Side-chain preferences of a minibinder against a Neisseria YafQ family toxin

A tryptophan, presented on a helix and approached by binder side chains from several directions, is the most distinctive residue of the site examined here. It belongs to the target, a YafQ family toxin from a type II toxin-antitoxin system of Neisseria, and its partner is a helical minibinder of 74 residues. Every structure and every effect on binding described here is computed, not measured.

Target sequence: MSASSVLKSGFSCCTAIPVSATLCIAFRSLKNELVPANQFKRDAKKQWQILLGNDWITVAGCLMNGEPIPEKYKDHSLTGNYYGYRECHIRPDMLLIYRQDGDEICLLRLGISDKV

Starting binder sequence: DFMRDLMEILRLPQQSPRLAAVGERTGERLQRHPRIRSADRMMRIVRRTVEFVAANPGASDAEVDAFAERLMNQ

The predicted pose of the binder on its target:
């Protein structure tokens, strides 16, 4: 009797802290500030069409909320000249290069993959 | 300012799924628009349209799209 009682109580507690309530709070409460570098500001004006698209809004939202970037955007660490930075593919051929510094996320570059 | 408008377009849609959908739909219409070619103007129109919905949550999608169309025709 005791083992099955505990499991049923545990599942009720898990549903009592519903993912939707937690997500609603996180959705309305941003954890990180996006801070565009001067290079990003220049890139953004050249790539304004991407910045009106859902892919950008999704990735930037994940960064602001401190949530994992979806796998389709292939977020990963960089080496070489960008050591300490990460990149993700807003589009297959469009990269965002960024770094988290505490509760700030520095947006460094936005551009075509063969130009970065 | 382009960057200010960009950041507002990003922050406002985080407040509700409807604002995000309006921003995306308006941006797609602007990309296809024959006369609007300025990134600054496009970003401003999207920001103002998303702000309109935020200030008028009872407005229908048809009313929202009409608002954006009027901005595009100015």
């Amino acid at each position: 009797m005791s083992a099955s009682s505990v499991l049923k109580s545990g599942f009720s507690c898990c549903t009592a802290i519903p993912v939707s309530a937690t997500l609603c709070i996180a959705f309305r409460s941003l954890k990180n500030e996006l801070v565009p570098a001067n290079q990003f500001k220049r890139d953004a004006k050249k790539q304004w069409q991407i910045l009106l698209g859902n892919d950008w809004i999704t990735v930037a939202g994940c960064l602001m909320n401190g949530e994992p970037i979806p796998e389709k955007y292939k977020d990963h660490s960089l080496t070489g000249n960008y050591y300490g930075y990460r990149e993700c593919h807003i589009r297959p051929d469009m990269l965002l290069i960024y770094r988290q510094d505490g509760d700030e996320i520095c947006l460094l570059r936005l551009g075509i993959s063969d130009k970065v | 300012d382009f960057m200010r408008d960009l950041m507002e377009i990003l922050r406002l849609p985080q407040q509700s799924p409807r604002l995000a959908a309006v921003g995306e739909r308006t941006g797609e219409r602007l990309q296809r628009h024959p006369r609007i070619r300025s990134a600054d103007r496009m970003m401003r129109i999207v920001r103002r349209t998303v702000e309109f919905v935020a200030a008028n949550p009872g407005a229908s999608d048809a009313e929202v799209d009409a608002f954006a169309e009027r901005l595009m025709n100015q």

In the starting model, the target's Trp48 meets binder Phe2 from helix 1, Gln31 from helix 2, and Ala39 and Met42 from helix 3. Helix 1 also covers a largely hydrophobic target surface that includes Pro36, Phe40, Leu51, Trp56, Ile57, Ala60 and Met64, while helix 3 reaches the target's Lys45 and Leu52. Each mutant carries one mutation and is compared with the parent, meaning the best design up to that point. The first parent is the starting design, and it is replaced only when a mutant outperforms it.

(1) M43L replaces a methionine in binder helix 3 that rests against the target's Leu52. The mutant is expected to be a weaker binder and is set aside. It cannot be placed on the target with confidence, so the contacts of Leu43 are unknown. Leucine is similarly hydrophobic but shorter and branched, which suggests that the reach or flexibility of methionine matters here.

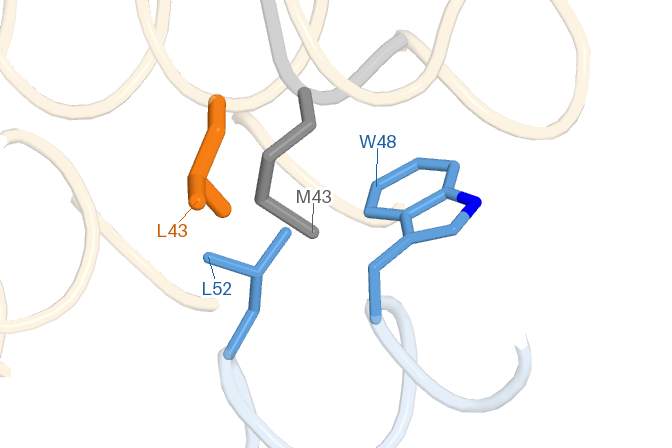
M43L beside target Trp48 and Leu52, with the old side chain in gray, the new one in orange and the target's residues in blue. Each close-up shows one of several predicted models, with close polar atoms joined by dashes; the text counts only contacts that most of the models share.

(2) Phe2, at the beginning of binder helix 1, lies against the target's Ala44, Lys45 and Trp48, and F2L exchanges its ring for a smaller aliphatic group. This is predicted to weaken binding. No reliable arrangement of the complex emerges, but a reasonable inference is that leucine fits the space beside Trp48 less well than a flat phenyl ring does.

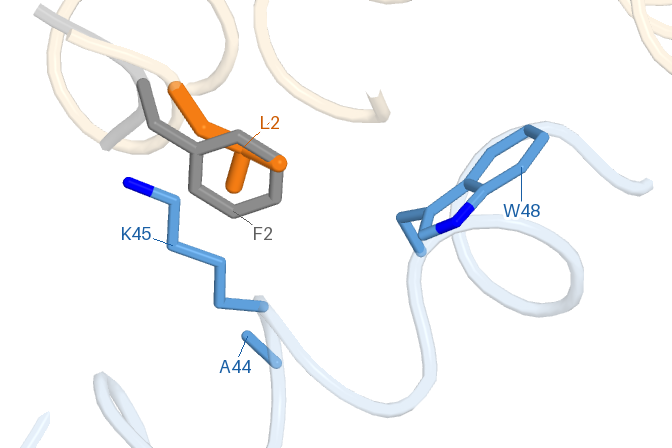
F2L with target Ala44, Lys45 and Trp48.

(3) L6M alters a helix 1 leucine that contacts the target's Leu51. Predicted affinity is essentially unchanged, and the parent keeps Leu6. The methionine retains Leu51 and also reaches the target's Trp56. Either hydrophobic side chain appears adequate, with the added contact perhaps offset by the cost of ordering a more flexible chain.

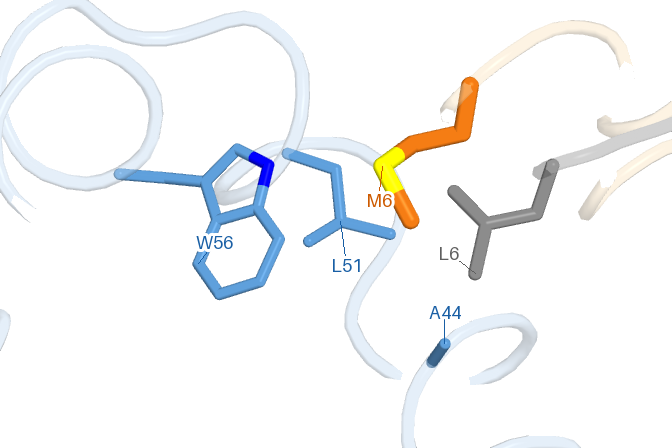
L6M among target Ala44, Leu51 and Trp56.

(4) P17R puts arginine in place of a helix 2 proline that has no persistent contact with the target. The mutation is computed to be neutral and is not retained. Arg17 finds no lasting partner either, consistent with a position that contributes little to the interface.

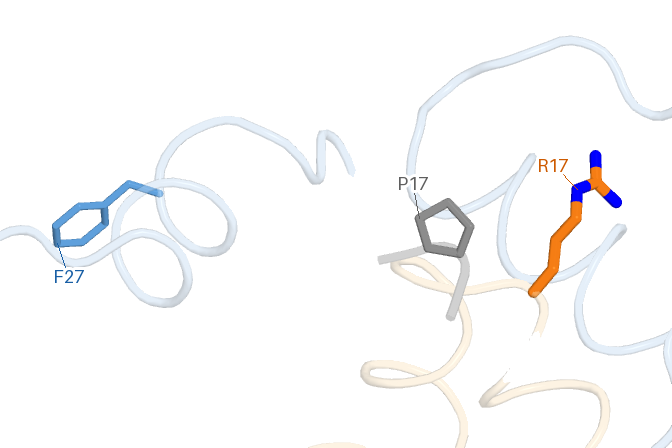
P17R shown with target Phe27.

(5) F2W enlarges the binder's aromatic residue that sits against target Ala44, Lys45 and Trp48. The mutant underperforms in silico, and its position on the target is uncertain. The indole may be too bulky for this space. Taken with F2L, the result points to a preference for the size and shape of phenylalanine, since neither hydrophobicity nor aromaticity alone reproduces its effect.

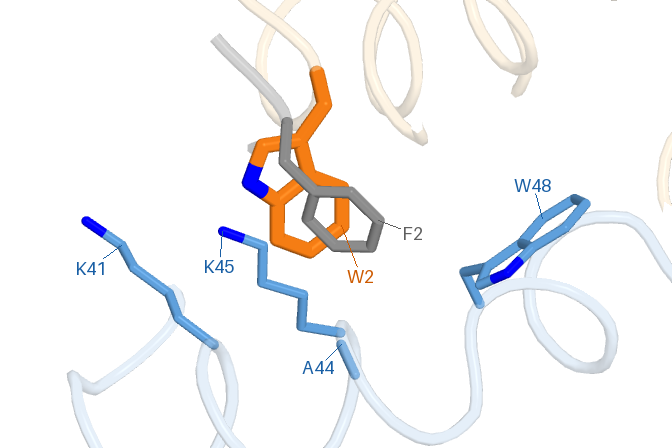
F2W with target Lys41, Ala44, Lys45 and Trp48.

(6) Ala39 of binder helix 3 sets its methyl group against the target's Trp48, and A39P substitutes proline. The change is computed to be strongly unfavorable, with no dependable model of the bound state. Proline lacks a backbone amide hydrogen and restricts the chain's geometry, so it may distort the part of helix 3 that faces the tryptophan.

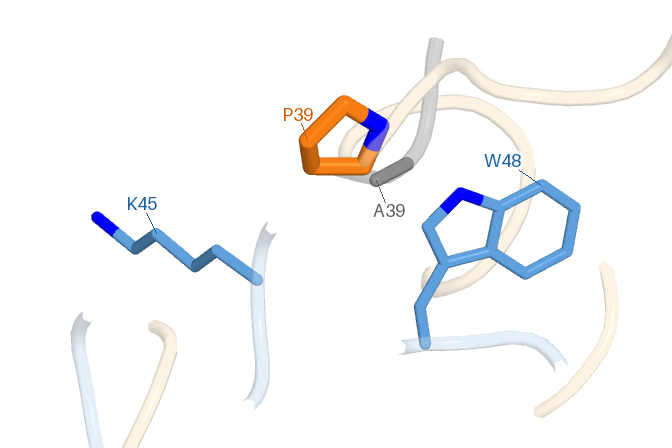
A39P near target Lys45 and Trp48.

(7) L6K introduces a positive charge where the binder's Leu6 meets the target's Leu51. This is expected to reduce affinity sharply. The mutant has no well-defined placement from which to read contacts. Because methionine is tolerated at this position, the likely difficulty is the cost of stripping water from a charged amine in nonpolar surroundings.

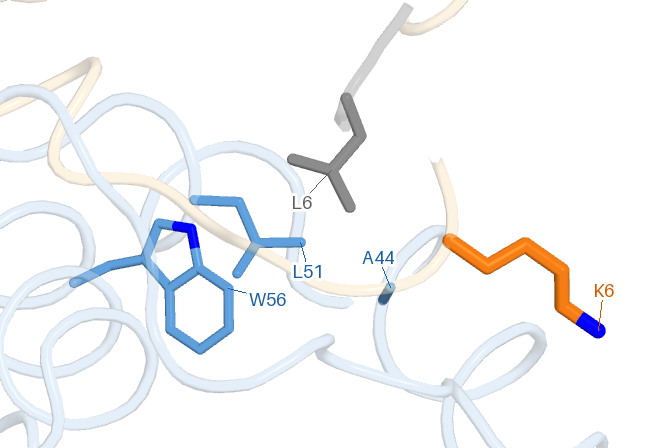
L6K with target Ala44, Leu51 and Trp56.

(8) M43W places a large, rigid ring system at the helix 3 position where methionine touches the target's Leu52. A much weaker binder is expected, and the modelled complex is too uncertain to interpret. Crowding is a plausible cause. With leucine also disfavored, position 43 seems to suit a slender side chain that can bend to fit its neighbors.

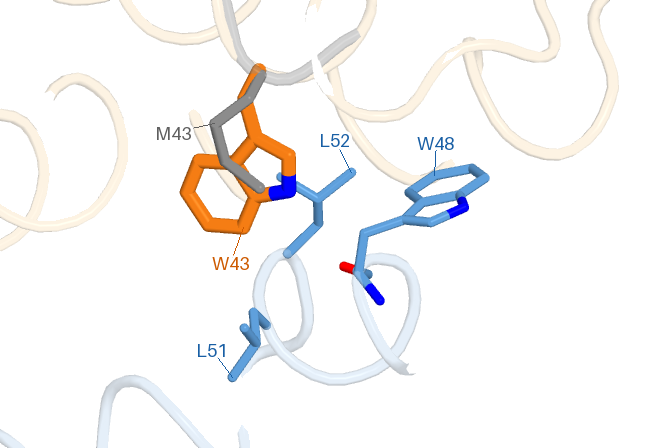
M43W beside target Trp48, Leu51 and Leu52.

(9) Leu10 of binder helix 1 nestles among the target's Trp56, Ile57, Ala60 and Met64, and L10M makes it longer and unbranched. In silico the mutant performs about as well as the parent, which stays in place. Met10 keeps Trp56 but trades the other partners for the target's Leu34. This hydrophobic patch apparently accommodates more than one packing arrangement.

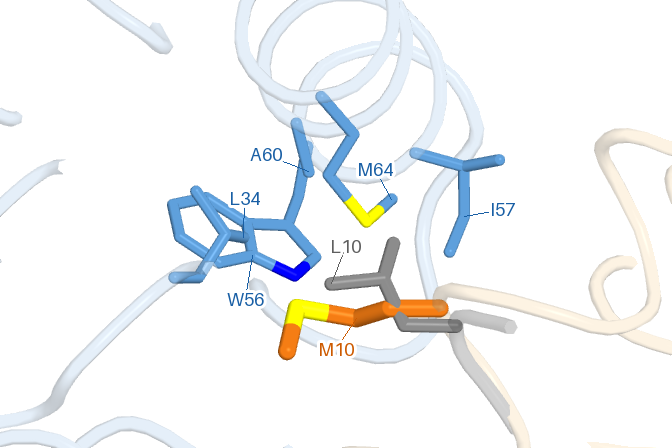
L10M among target Leu34, Trp56, Ile57, Ala60 and Met64.

(10) E24H replaces a helix 2 glutamate that lies against the target's Asn54. No appreciable change in binding is predicted, so Glu24 remains. The histidine touches the adjacent target residue, Gly53, instead. The glutamate forms no salt bridge with the target, which may explain why its charge can be removed at little cost.

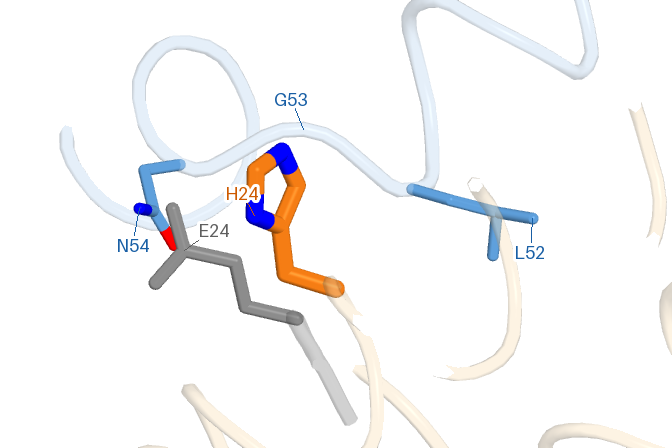
E24H near target Leu52, Gly53 and Asn54.

(11) Met42 in binder helix 3 contacts the target's Trp48, and M42K exchanges it for a similarly long chain ending in a charge. The mutation is predicted to strengthen binding greatly, and this mutant becomes the parent. Lys42 also lies against Trp48, so the contact partners alone do not explain the gain. One possibility is that its methylene groups cover the indole while its amine stays hydrated or interacts with the ring's π electrons.

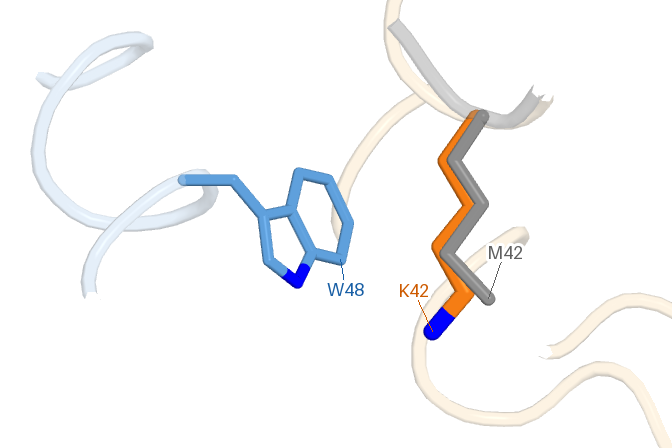
M42K beside target Trp48.

(12) In the new parent, Gln14 of helix 1 hydrogen bonds to the backbone of the target's Ile57 and touches Met64. Q14I makes this side chain purely hydrophobic. The substitution is computed to be unfavorable and is dropped. Ile14 leans on Ile57, but it cannot form the hydrogen bond and no longer reaches Met64. The nonpolar contact probably fails to repay those losses.

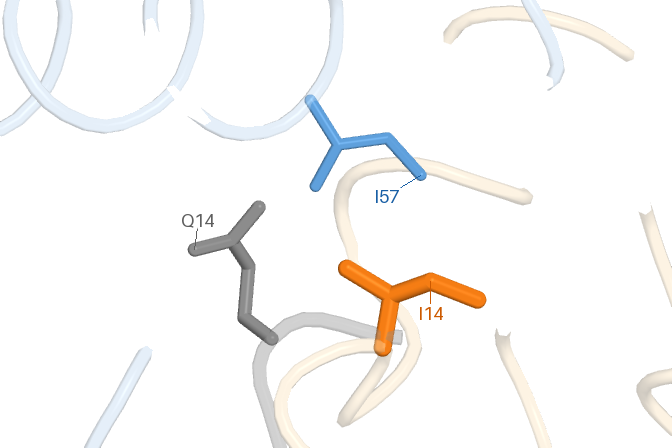
Q14I with target Ile57.

(13) Q31A shortens a helix 2 glutamine that, in this parent, contacts the target's Trp48 and Gln49. The mutant outperforms the parent in silico, and Ala31 is carried forward with Lys42. Alanine keeps the contact with Trp48 and gives up Gln49. The hydrogen bond from Gln31 to the Gln49 backbone, seen in the starting model, is already absent in the parent. A small, helix-favoring residue may therefore serve better than a flexible amide without that partner.

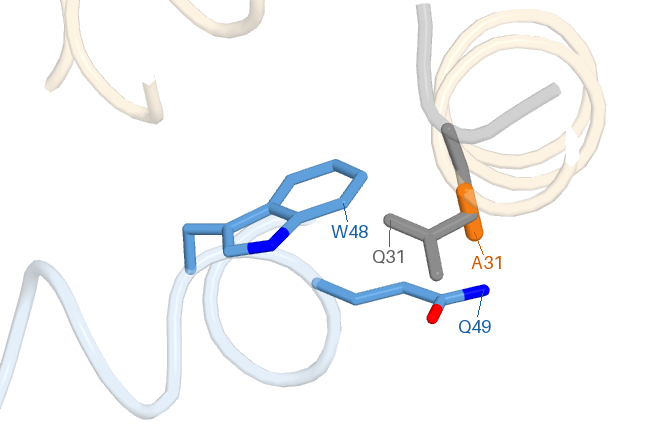
Q31A next to target Trp48 and Gln49.

(14) K42I converts the helix 3 lysine lying on the target's Trp48 into a branched hydrophobic residue. This is expected to reduce affinity, and Lys42 is kept. Ile42 still touches Trp48; elsewhere, binder Glu24 gains a contact with target Gly53, and binder Ala39 loses one with target Lys45. These shifts hint at a small change in how the binder sits. Since lysine is preferred to both methionine and isoleucine, its charged tip probably contributes something that nonpolar packing cannot.

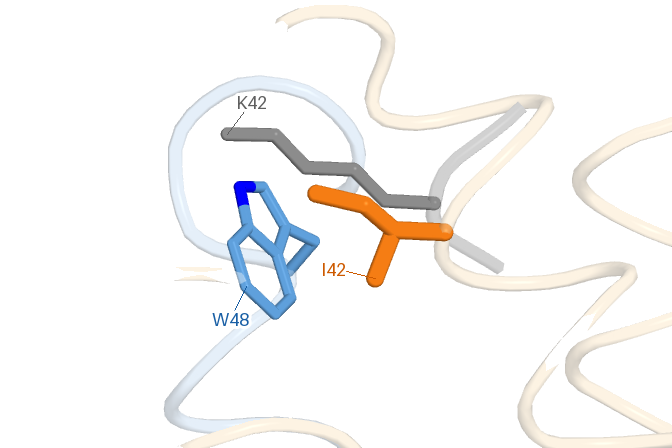
K42I beside target Trp48.

(15) E28R reverses the charge of a helix 2 residue that only grazes the target's Gln49. Computed binding stays about level, and the mutation is not adopted. Arg28 makes equally marginal contact with Gln49, suggesting that this position is too peripheral for the sign of its charge to matter much.

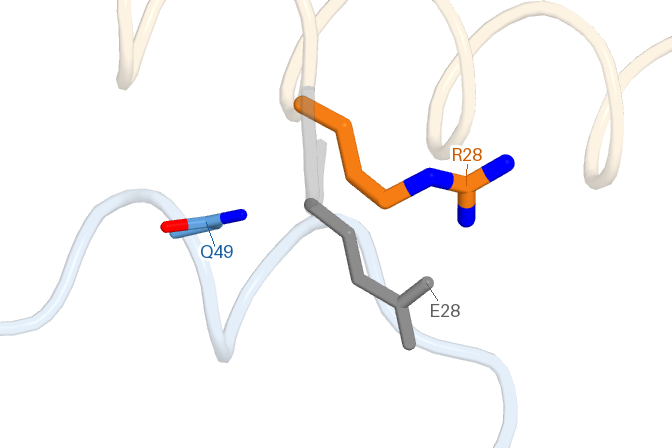
E28R near target Gln49.

(16) Asp40 of binder helix 3 forms a salt bridge with the target's Lys45, and D40N removes its charge while roughly preserving its shape. The mutant is expected to bind much like the parent, which retains Asp40. Asn40 loses the salt bridge and merely brushes Lys45. The ion pair may yield little net benefit, as is common when water competes for both charges.

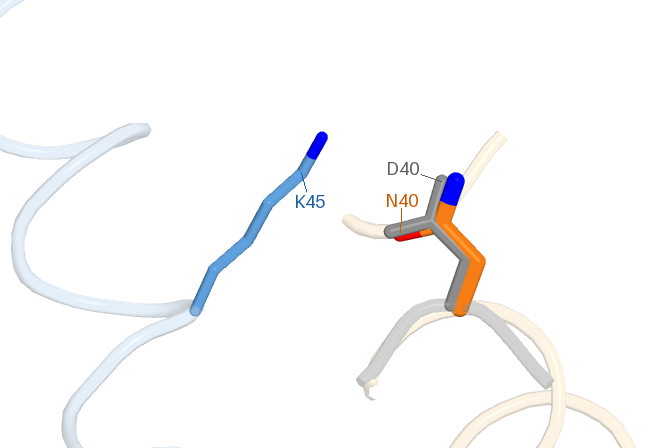
D40N with target Lys45.

(17) P13Q replaces a proline near the end of binder helix 1 that makes no sustained contact with the target. The mutation is expected to enhance affinity, and it joins Ala31 and Lys42 in the parent. Gln13 hydrogen bonds to the backbone of the target's Leu52 and rests against Ile57, while binder Glu24 picks up a contact with target Gly53. The added polar anchor is a likely source of the gain, although releasing the backbone from proline's constraints could also help.

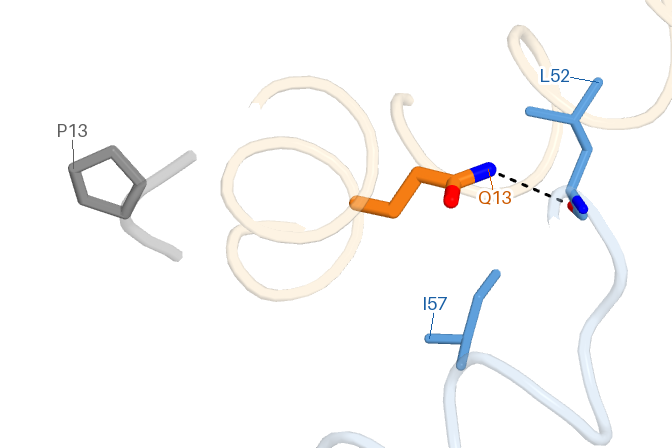
P13Q with target Leu52 and Ile57.

(18) D40E adds a methylene group to the helix 3 aspartate that pairs with the target's Lys45. The predicted effect on binding is negligible, and the parent is unchanged. Glu40 preserves the salt bridge and also packs against the lysine. Together with D40N, this indicates that position 40 is fairly indifferent to modest changes in length or charge.

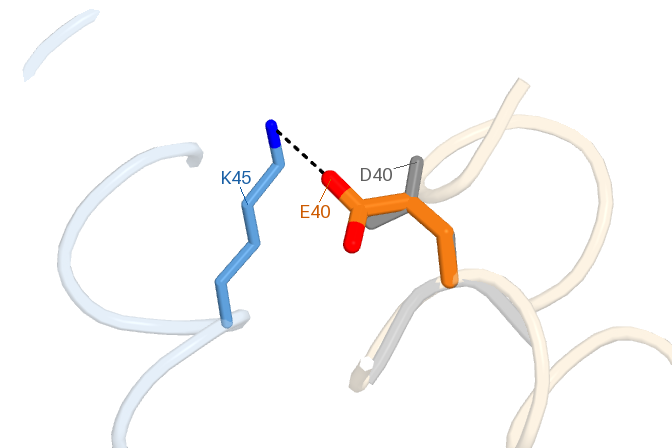
D40E beside target Lys45.

(19) Ile9 in helix 1 of the parent contacts the target's Leu52, and I9M swaps its branched side chain for a more flexible one. The change is predicted to weaken binding and is rejected. Met9 still touches Leu52, but binder Gln13 loses its hydrogen bond to that residue's backbone, binder Glu24 leaves target Gly53, and binder Met43 leaves target Trp48. With losses spread over all three interface helices, isoleucine plausibly helps to seat the binder as a whole.

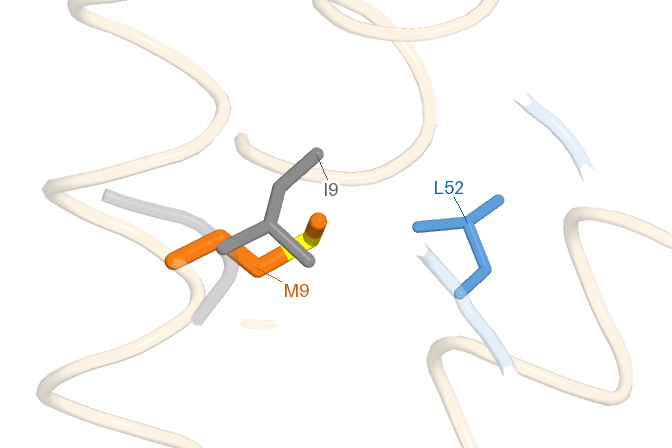
I9M next to target Leu52.

The best design of the series combines P13Q, Q31A and M42K. It is expected to be a much stronger binder than the starting design, and its interface is predicted with confidence.

Final binder sequence: DFMRDLMEILRLQQQSPRLAAVGERTGERLARHPRIRSADRKMRIVRRTVEFVAANPGASDAEVDAFAERLMNQ

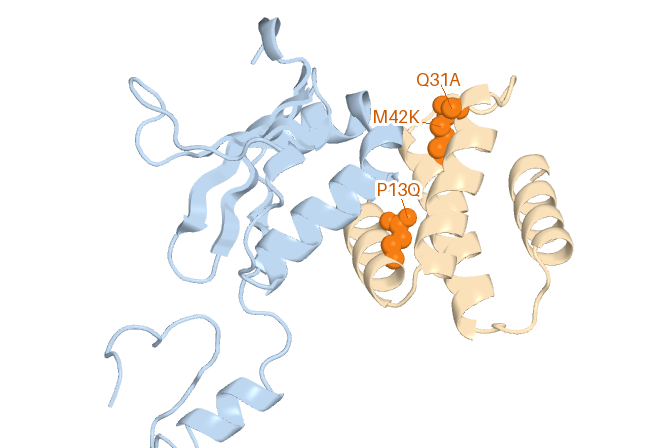
The whole final complex, with the target in pale blue, the binder in pale orange and the side chains changed by P13Q, Q31A and M42K as orange spheres.

The predictions favor a binder that surrounds the target's Trp48 with side chains of well-matched size. Phenylalanine suits binder position 2 better than leucine or tryptophan, alanine serves at 31 and 39, and lysine is preferred to either hydrophobic residue examined at 42. Binder Met43 spans the target's Trp48 and Leu52, where a flexible, unbranched chain appears to fit best. Binder Ile9 and Val46 also cover Leu52, with isoleucine favored over methionine at position 9.

Along helix 1, the models favor hydrophobic residues at positions 6 and 10, where leucine and methionine do about equally well against the target surface around Leu51 and Trp56. Beyond them, glutamines at 13 and 14 combine packing with hydrogen bonds to the target backbone at Leu52 and Ile57. Binder Met3 and Met7 cover the target's Pro36, although they, like Val46, are not varied here. Binder positions 17, 24, 28 and 40 accept the substitutions examined with little predicted effect.

The changes to avoid, on these predictions, are above all lysine at binder position 6, proline at 39 and a bulky ring at 43. Greater hydrophobicity is also no general route to higher computed affinity at this site, since isoleucine underperforms both the glutamine at 14 and the lysine at 42.